A tyrosine sat in the middle of this binding site, its ring offering a surface to pack against and its hydroxyl a hydrogen bond. Around it lay a valine, several lysines and a rim of acidic and polar residues. The target was a DUF2577 domain-containing protein from Clostridium, possibly just one domain of it, and the binder was a 117-residue nanobody. Nothing here was measured: every structure and every effect on binding was predicted.

Target sequence: MFKDRENIAPPNFLIGKVVTLDPIKISINNGAAYFTEGQNLKVCETLKTMTGTIIVNGESQTFSIKRDLNENDEILCFPLNNKYFIAFDKI

Starting nanobody: QVQLVESGGGLVQSGDSLRLSCTASGRISSISLMGWYRQAPGKRRELVADIMSSGNTNYADSVKGRFTISRDNTKDTVYLQMNSLKPEDTAVYYCNAFIEEIHKHYWGKGTQVTVSS

Structure prediction before any mutation:
């Protein structure tokens, strides 16, 4: 892999676990910290219901895909800044 | 099995204060996180505030500066002091206790808070 930089630390990815679903809350490091959507957690749209359009027989159709997120699911997470964590995807 | 018993709800006027309490009982390992959620009719349940056993707190933006969460670990009790209440605070308030070691939630049955203008 080509890199234009040197001495780059690895990304601070963490595995979080889903604590609640409404709102979404994630536990980091076995309860050392908790992050909640709408407060200090931003959840990527791909973890939620996705909508879009697709062409079927030359006609545009709408579709909806609902991600089935459950308590205790493992989520790839990383910090955005001093205030927010990002919940990126299920693993 | 853990049971949560809430108290302190009621009908008050705008600007009044209420104090909710919730006590956990039963056979309990350490409760990692205790908190308060609320749900108004036709709305999604939302987090109001929670508090870790360490004392670290988190608040919804809508209640910051007005509500204070506190916890007595020796009694497994969490409190919510609600000051400067607004009609928008009207909801059923639910206590939650989370035990990280077994990844289990326990919920109270809820207590109604109604704030008239």
């Amino acid at each position: 892999m080509f890199k234009d930089r040197e001495n780059i630390a690895p990304p601070n990815f963490l595995i979080g676990k889903v604590v609640t679903l409404d709102p979404i809350k994630i536990s980091i490091n076995n309860g050392a910290a908790y992050f909640t959507e709408g407060q200090n957690l931003k959840v990527c749209e791909t973890l939620k219901t996705m909508t879009g359009t697709i062409i079927v027989n030359g006609e545009s159709q709408t579709f909806s895909i609902k991600r089935d997120l459950n308590e205790n699911d493992e989520i790839l997470c990383f910090p955005l800044n001093n205030k927010y964590f990002i919940a990126f995807d299920k693993i | 099995q853990v049971q949560l018993v809430e108290s302190g709800g009621g009908l008050v006027q705008s600007g009044d204060s209420l104090r909710l309490s919730c006590t956990a009982s039963g056979r309990i390992s350490s409760i990692s996180l205790m908190g308060w959620y609320r749900q108004a009719p036709g709305k999604r349940r939302e987090l109001v505030a929670d508090i870790m056993s360490s004392g670290n707190t988190n608040y919804a933006d809508s209640v910051k500066g007005r509500f204070t969460i506190s916890r007595d670990n020796t009694k497994d009790t969490v409190y919510l002091q609600m000051n400067s209440l607004k009609p928008e605070d009207t909801a059923v308030y639910y206590c939650n206790a989370f035990i990280e070691e077994i990844h289990k939630h326990y919920w109270g049955k809820g207590t109604q808070v109604t704030v008239s203008s």

Residues were numbered sequentially along each chain, with no antibody scheme. The nanobody met the target through its framework and all three binding loops: CDR1 (positions 32 and 33), CDR2 (50, 52, 58 and 59) and CDR3 (98, 100, 103 and 105). Each candidate added a few swaps to the template, meaning the best design so far.

The first candidate was N58D/Y59I/F98V. In the binder, Asn58 had hydrogen-bonded to the target's Gln39, Tyr59 had grazed that same residue, and Phe98 had rested on target Val19 and Tyr34. On this prediction, the swaps would make binding weaker. No reliable bound structure emerged, so contacts could not explain the loss.

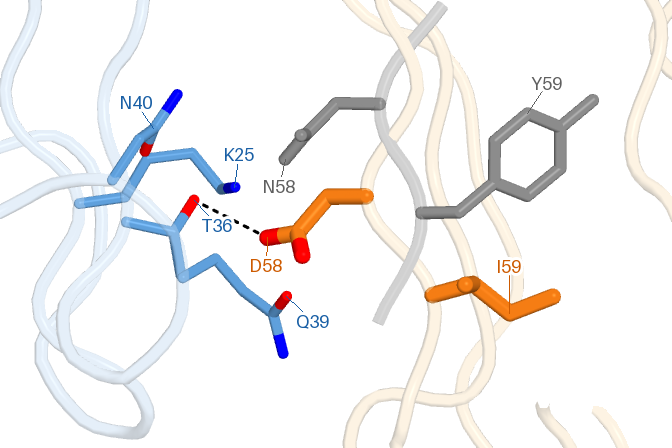
N58D/Y59I near target Lys25, Thr36, Gln39 and Asn40, with old side chains in gray, new ones in orange and target residues in blue. The close-ups each come from a single predicted structure, whose polar contacts are dashed; the text counts only contacts that most of the models share.

L33H/D50P/H103F touched all three loops. Leu33 had leaned on target Lys25 and Tyr34, and Asp50 had formed a salt bridge with that lysine. His103 had met target Lys17 and Asn72 and bonded to the backbone of Val18. The predicted effect on affinity was detrimental. The pose was uncertain, but proline cannot supply a salt bridge, which may have contributed.

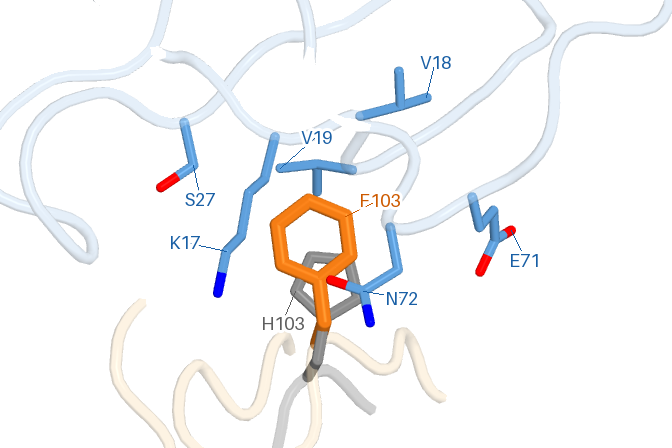
H103F laid onto the template's pose, near target Lys17, Val18 and Asn72.

N58Q/Y59L/F98L changed the two CDR2 residues facing target Gln39, along with the ring lying on target Val19 and Tyr34. The model suggested that this left affinity lower than before. Glutamine kept the amide and leucine kept position 98 hydrophobic, and without a dependable pose the cause stayed open.

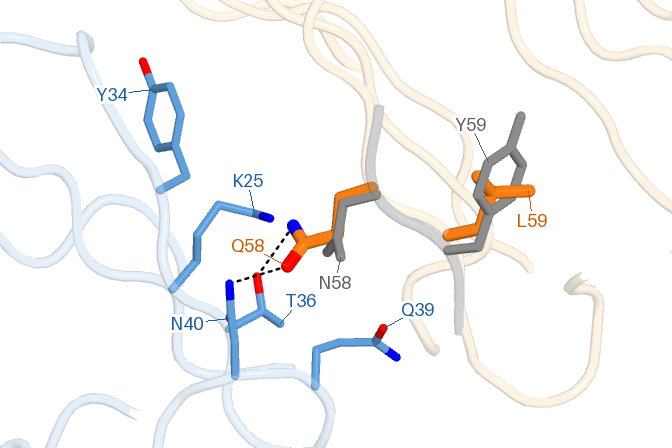
N58Q/Y59L beside target Thr36, Gln39 and Asn40.

L33D/N58Y/Y59P replaced the leucine against target Lys25 and Tyr34 and, again, the pair by target Gln39. For this binder, computed association was disfavored relative to the template. Its placement was unresolved. A charge in a packing position or a proline constraining the CDR2 backbone could each have been costly.

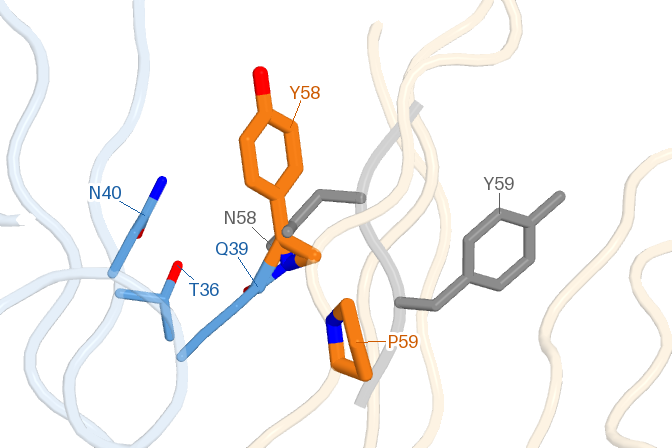
N58Y/Y59P with target Thr36, Gln39 and Asn40.

In L33I/Y59Q/F98M, two of the outgoing residues, Leu33 and Phe98, had shared the target's Tyr34, while Tyr59 had only brushed target Gln39. Predicted affinity decreased relative to the template. Both packing positions stayed hydrophobic, and there was no trustworthy structure to show whether their new shapes mattered.

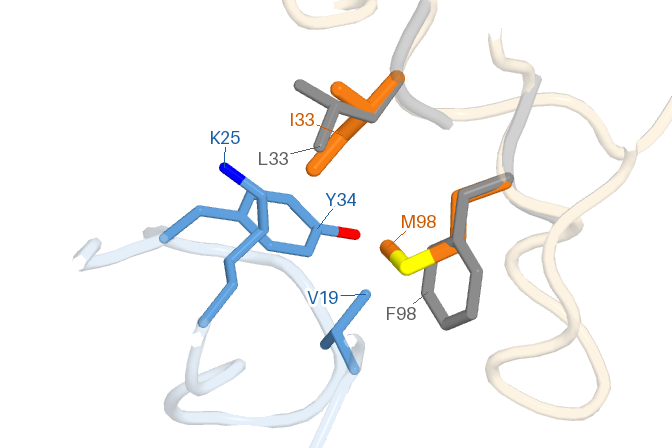
L33I/F98M overlaid on the template's pose, with target Val19, Lys25 and Tyr34.

Next came M52F/E100H/H105W. Met52 had lain against target Tyr34, and His105 had touched target Val19 and bonded to its backbone. Glu100 had nestled against target Asn30 and Gly31, hydrogen-bonding to Ser27, Tyr34 and the Gly31 backbone. As modelled, these swaps would weaken binding. No clear pose resulted, though a histidine seemed unlikely to reproduce the glutamate's network.

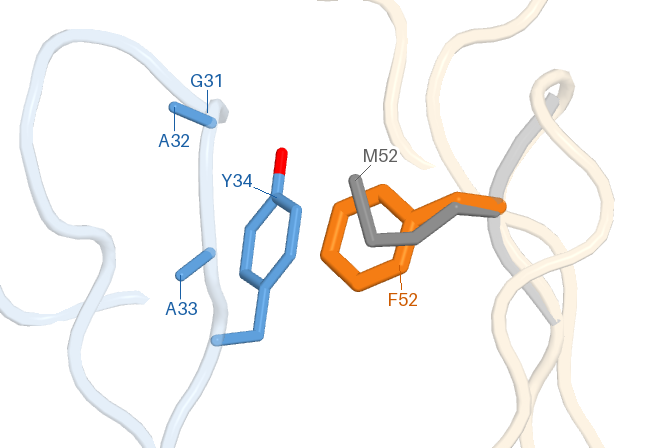
M52F placed on the template's pose, near target Gly31, Ala32, Ala33 and Tyr34.

L33F/N58Q/Y59H returned to the leucine on target Lys25 and Tyr34 and the two neighbors of target Gln39. The expected effect on affinity was beneficial, and this candidate became the template.

Phe33 kept the old contacts and also reached target Val19. Gln58 bonded to target Thr36 while lying against Gln39, which now formed a hydrogen bond with the backbone of binder His59. Elsewhere, binder Glu100 gained a salt bridge to target Lys17, and binder His103 a bond to target Glu71. These gains may have outweighed the loss of some framework contacts and of binder Phe98's contact with target Tyr34, but no single swap could take the credit.

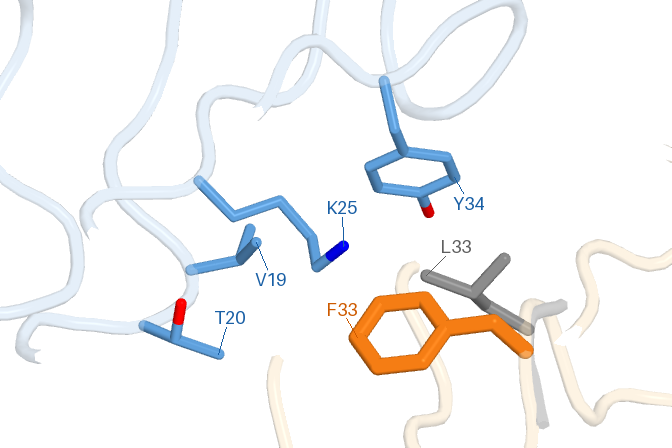
L33F among target Val19, Thr20, Lys25 and Tyr34.

M52L/E100H/H103L was built on that new template. Met52 had covered target Tyr34, Glu100 had linked target Lys17, Ser27 and Tyr34, and His103 had bonded to target Glu71 and Asn72. The model put affinity far lower than before. It offered no firm pose, but removing two polar CDR3 anchors together was a plausible cause.

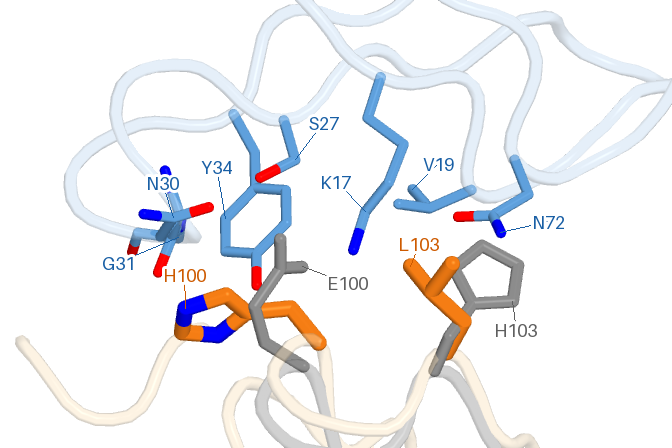
E100H/H103L laid onto the template's pose, with target Lys17, Ser27, Tyr34 and Asn72.

D50N/H103D altered the salt-bridge partner of target Lys25 and the histidine beside target Val19, Glu71 and Asn72. Association was predicted to be strongly disfavored relative to the template. With the geometry unsettled, chemistry suggested two possible costs: Asn50 lacked the charge to pair with the lysine, and Asp103 could have been repelled by the target's glutamate.

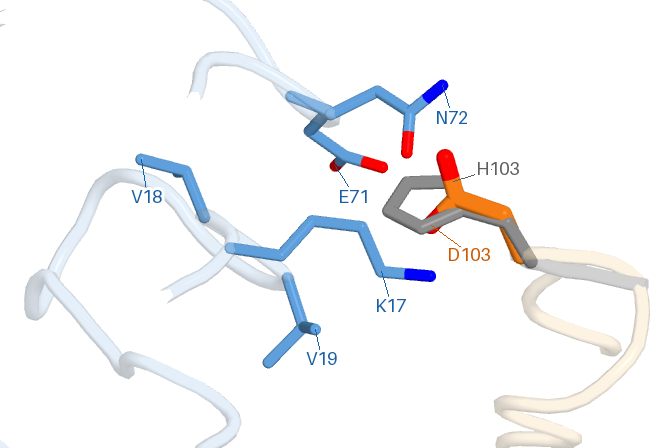
H103D overlaid on the template's pose, near target Val19, Glu71 and Asn72.

S32R/D50V/H103G changed the same partners of target Lys25 and Glu71, plus Ser32, which had touched target Tyr34. Computed affinity fell far below the template's. The binder could not be placed reliably. Valine has no charge and glycine no side chain, so lost polar contacts were again a reasonable guess.

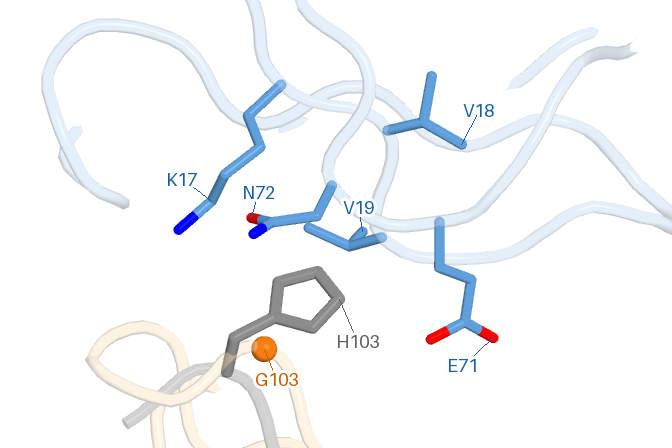
H103G placed on the template's pose, with target Lys17, Val19, Glu71 and Asn72.

S32E/F98I exchanged the serine on target Tyr34 and the phenylalanine that now rested only on target Val19. On this prediction, the pair would make binding much weaker. No usable contacts came with that result, leaving it unclear whether the added charge or the branched isoleucine was responsible.

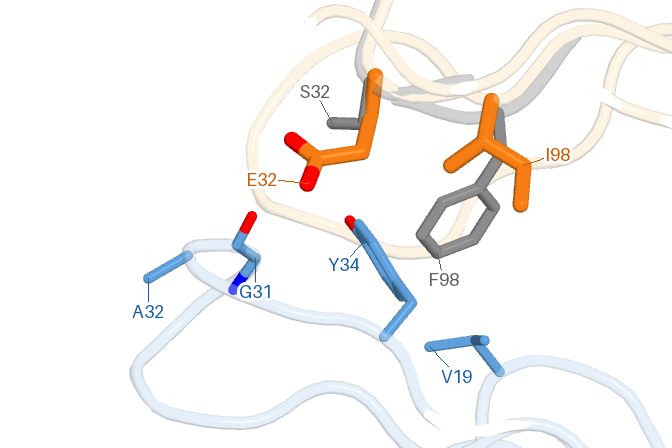
S32E/F98I laid onto the template's pose, near target Val19, Gly31, Ala32 and Tyr34.

S32E/Q58R/F98G took those same two positions and added Gln58, which had bonded to target Thr36 and touched Gln39. The modelled effect on affinity was severely detrimental. The pose was indeterminate, but glycine would have left target Val19 less covered, and arginine might have brought positive charge too near target Lys25.

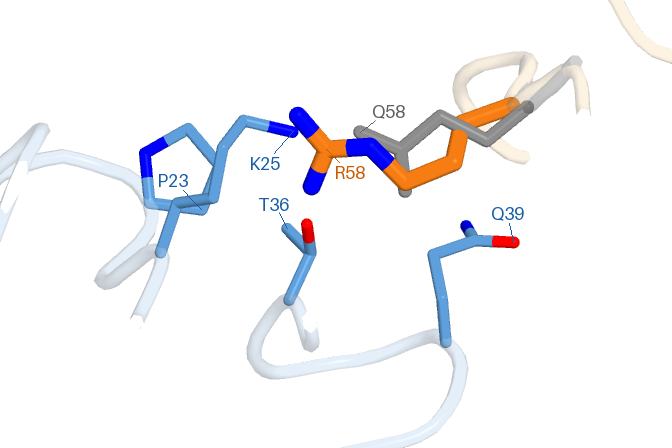
Q58R overlaid on the template's pose, with target Pro23, Lys25, Thr36 and Gln39.

Q58D/H59I stayed within CDR2, where Gln58 had engaged target Thr36 and Gln39, and His59 had held the latter through its backbone. The model suggested that this left affinity higher than before, and both swaps joined the template.

Asp58 kept the bond to target Thr36 and added a salt bridge to target Lys25, a likely source of the gain. Ile59 preserved the backbone bond, which needs no particular side chain. The same two residues had appeared in the unsuccessful first candidate, so their value seemed to depend on what occupied binder positions 33 and 98.

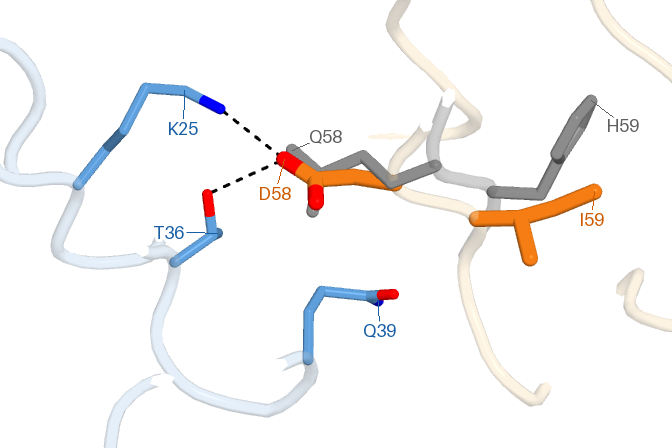
Q58D/H59I beside target Lys25, Thr36 and Gln39.

F33L/F98V/H105S made three side chains smaller. Phe33 had spanned target Val19, Lys25 and Tyr34, Phe98 had sat on that valine, and His105 had bonded to its backbone and to target Glu71. Predicted association was favored over the template, and all three swaps were carried forward.

The pose shifted. Leu33 touched target Lys25 and Tyr34, Val98 still met target Val19, and Ser105 kept both hydrogen bonds. In the framework, Tyr37 reached target Pro23 and Lys25, and Arg45 bonded to the backbone of target Asp22, although Arg44 lost its salt bridge there. This design differed from the first candidate only by H105S, which isolated the serine's predicted benefit in that background. Perhaps its small size let the binder settle differently without giving up the bonds.

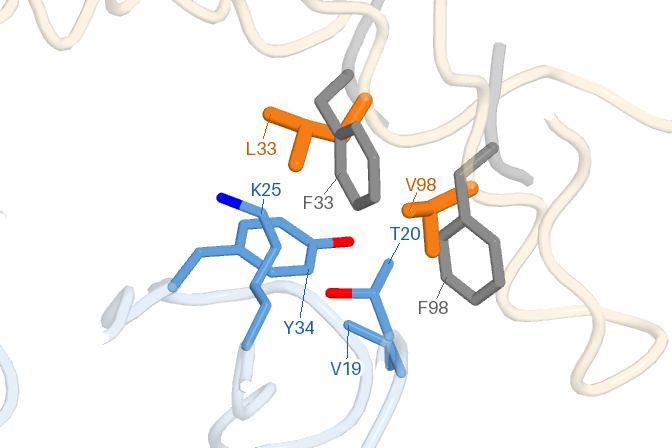
F33L/F98V with target Val19, Thr20, Lys25 and Tyr34.

L33I/V98L/E100L followed. Leu33 had contacted target Lys25 and Tyr34, Val98 had met target Val19, and Glu100 had tied together target Lys17, Ser27, Gly31 and Tyr34. Expected affinity dropped sharply relative to the template. There was no credible pose to inspect, but a leucine side chain at 100 could make none of the glutamate's polar bonds, which probably mattered.

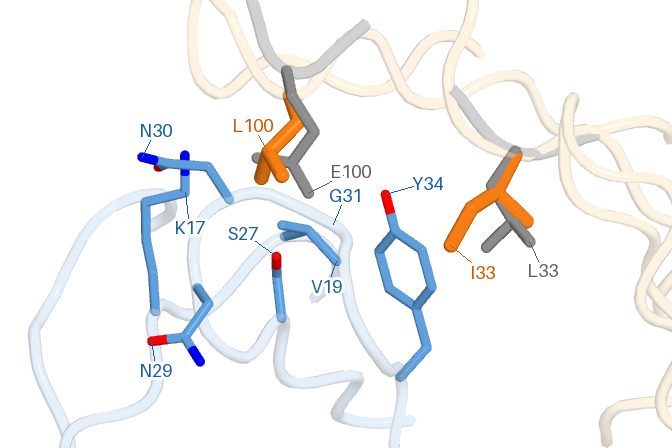
L33I/E100L placed on the template's pose, near target Lys17, Ser27, Gly31 and Tyr34.

L33I/D58T/S105F replaced the same leucine, the aspartate now bonded to target Gln39 and Asn40, and the serine linking target Val19 and Glu71. By this prediction, binding would be far weaker. The structure remained uncertain. Phenylalanine is bulky and lacks a hydroxyl, so it may have suited the serine's spot poorly.

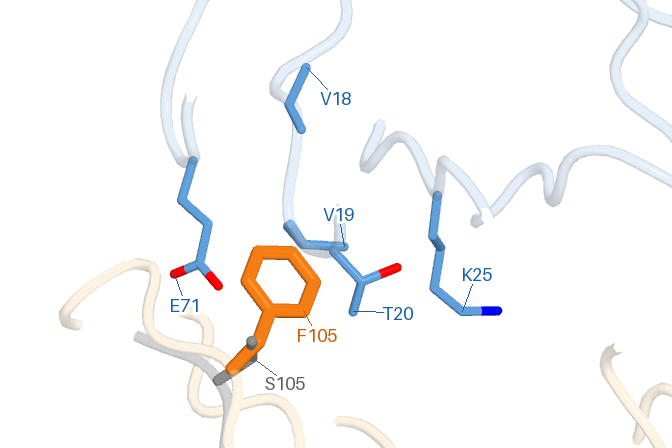
S105F laid onto the template's pose, with target Val19, Thr20 and Glu71.

L33I/E100H/S105E changed the leucine on target Tyr34, the glutamate paired with target Lys17 and the serine bonded to target Glu71. The computed effect on affinity was strongly detrimental. No convincing pose was found, though removing an acid beside a lysine and adding one beside a glutamate could both have hurt.

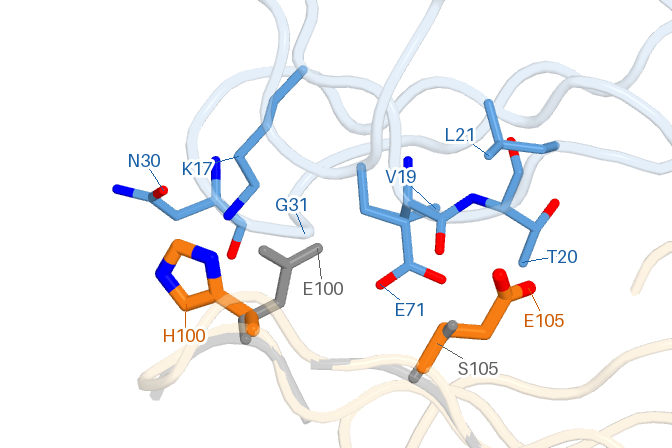
E100H/S105E overlaid on the template's pose, near target Lys17, Val19, Gly31 and Glu71.

S32A/S105D swapped two serines. Ser32 had only skimmed target Tyr34, whereas Ser105 had bonded to target Glu71 and the Val19 backbone. The model suggested that affinity ended up much lower than before.

Ala32 remained a glancing contact. Asp105 lost both bonds and lay against target Thr20, its negative charge close to that of Glu71. Binder Glu100 also lost its salt bridge to target Lys17. Repulsion at 105 was the likeliest explanation, although neither swap was tried alone.

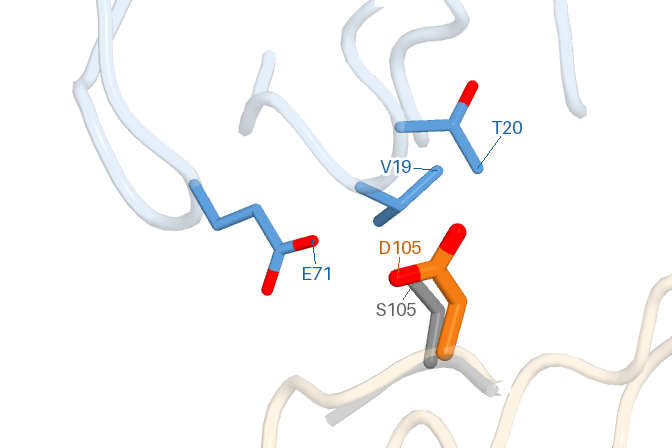
S105D beside target Val19, Thr20 and Glu71.

The best design overall was therefore the one produced by F33L/F98V/H105S. With position 33 back at leucine, it differed from the start by N58D/Y59I/F98V/H105S. It was predicted to bind far better than the starting nanobody, and its interface was modelled with confidence.

Final sequence: QVQLVESGGGLVQSGDSLRLSCTASGRISSISLMGWYRQAPGKRRELVADIMSSGNTDIADSVKGRFTISRDNTKDTVYLQMNSLKPEDTAVYYCNAVIEEIHKSYWGKGTQVTVSS

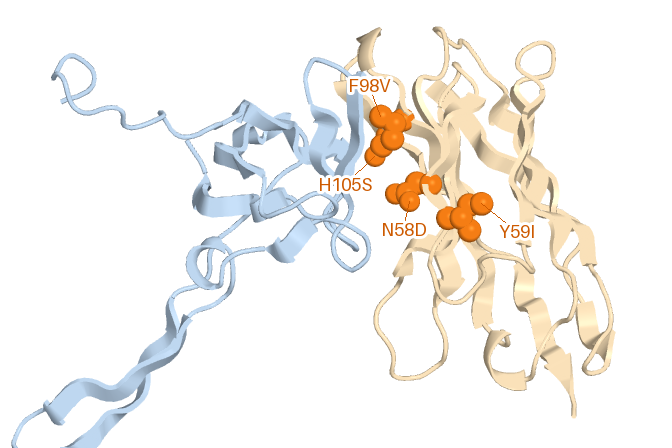
The whole final complex, with the target in pale blue, the binder in pale orange and the side chains that differ from the start as orange spheres.

Taken together, the predictions favored a binder that met the target's lysines with acids: Asp50 for target Lys25, framework Asp61 for target Lys83, and Glu100 for target Lys17, with further bonds to target Ser27, Gly31 and Tyr34. They favored moderate hydrophobic side chains over the central patch, with Leu33 and Met52 on target Tyr34 and Val98 on target Val19. At the edges, Asp58 and the backbone of Ile59 held target Gln39, while His103 bonded to target Lys17 and Asn72. The clearest single preference was for a small, neutral serine at 105, between the target's Val19 backbone and Glu71.

The predictions went against every candidate that replaced binder Asp50, Glu100 or His103, put isoleucine at 33, or placed an acid or a large hydrophobic ring at 103 or 105, near target Glu71. Those swaps always came in combination, so each remained a warning sign whose individual cost was unknown.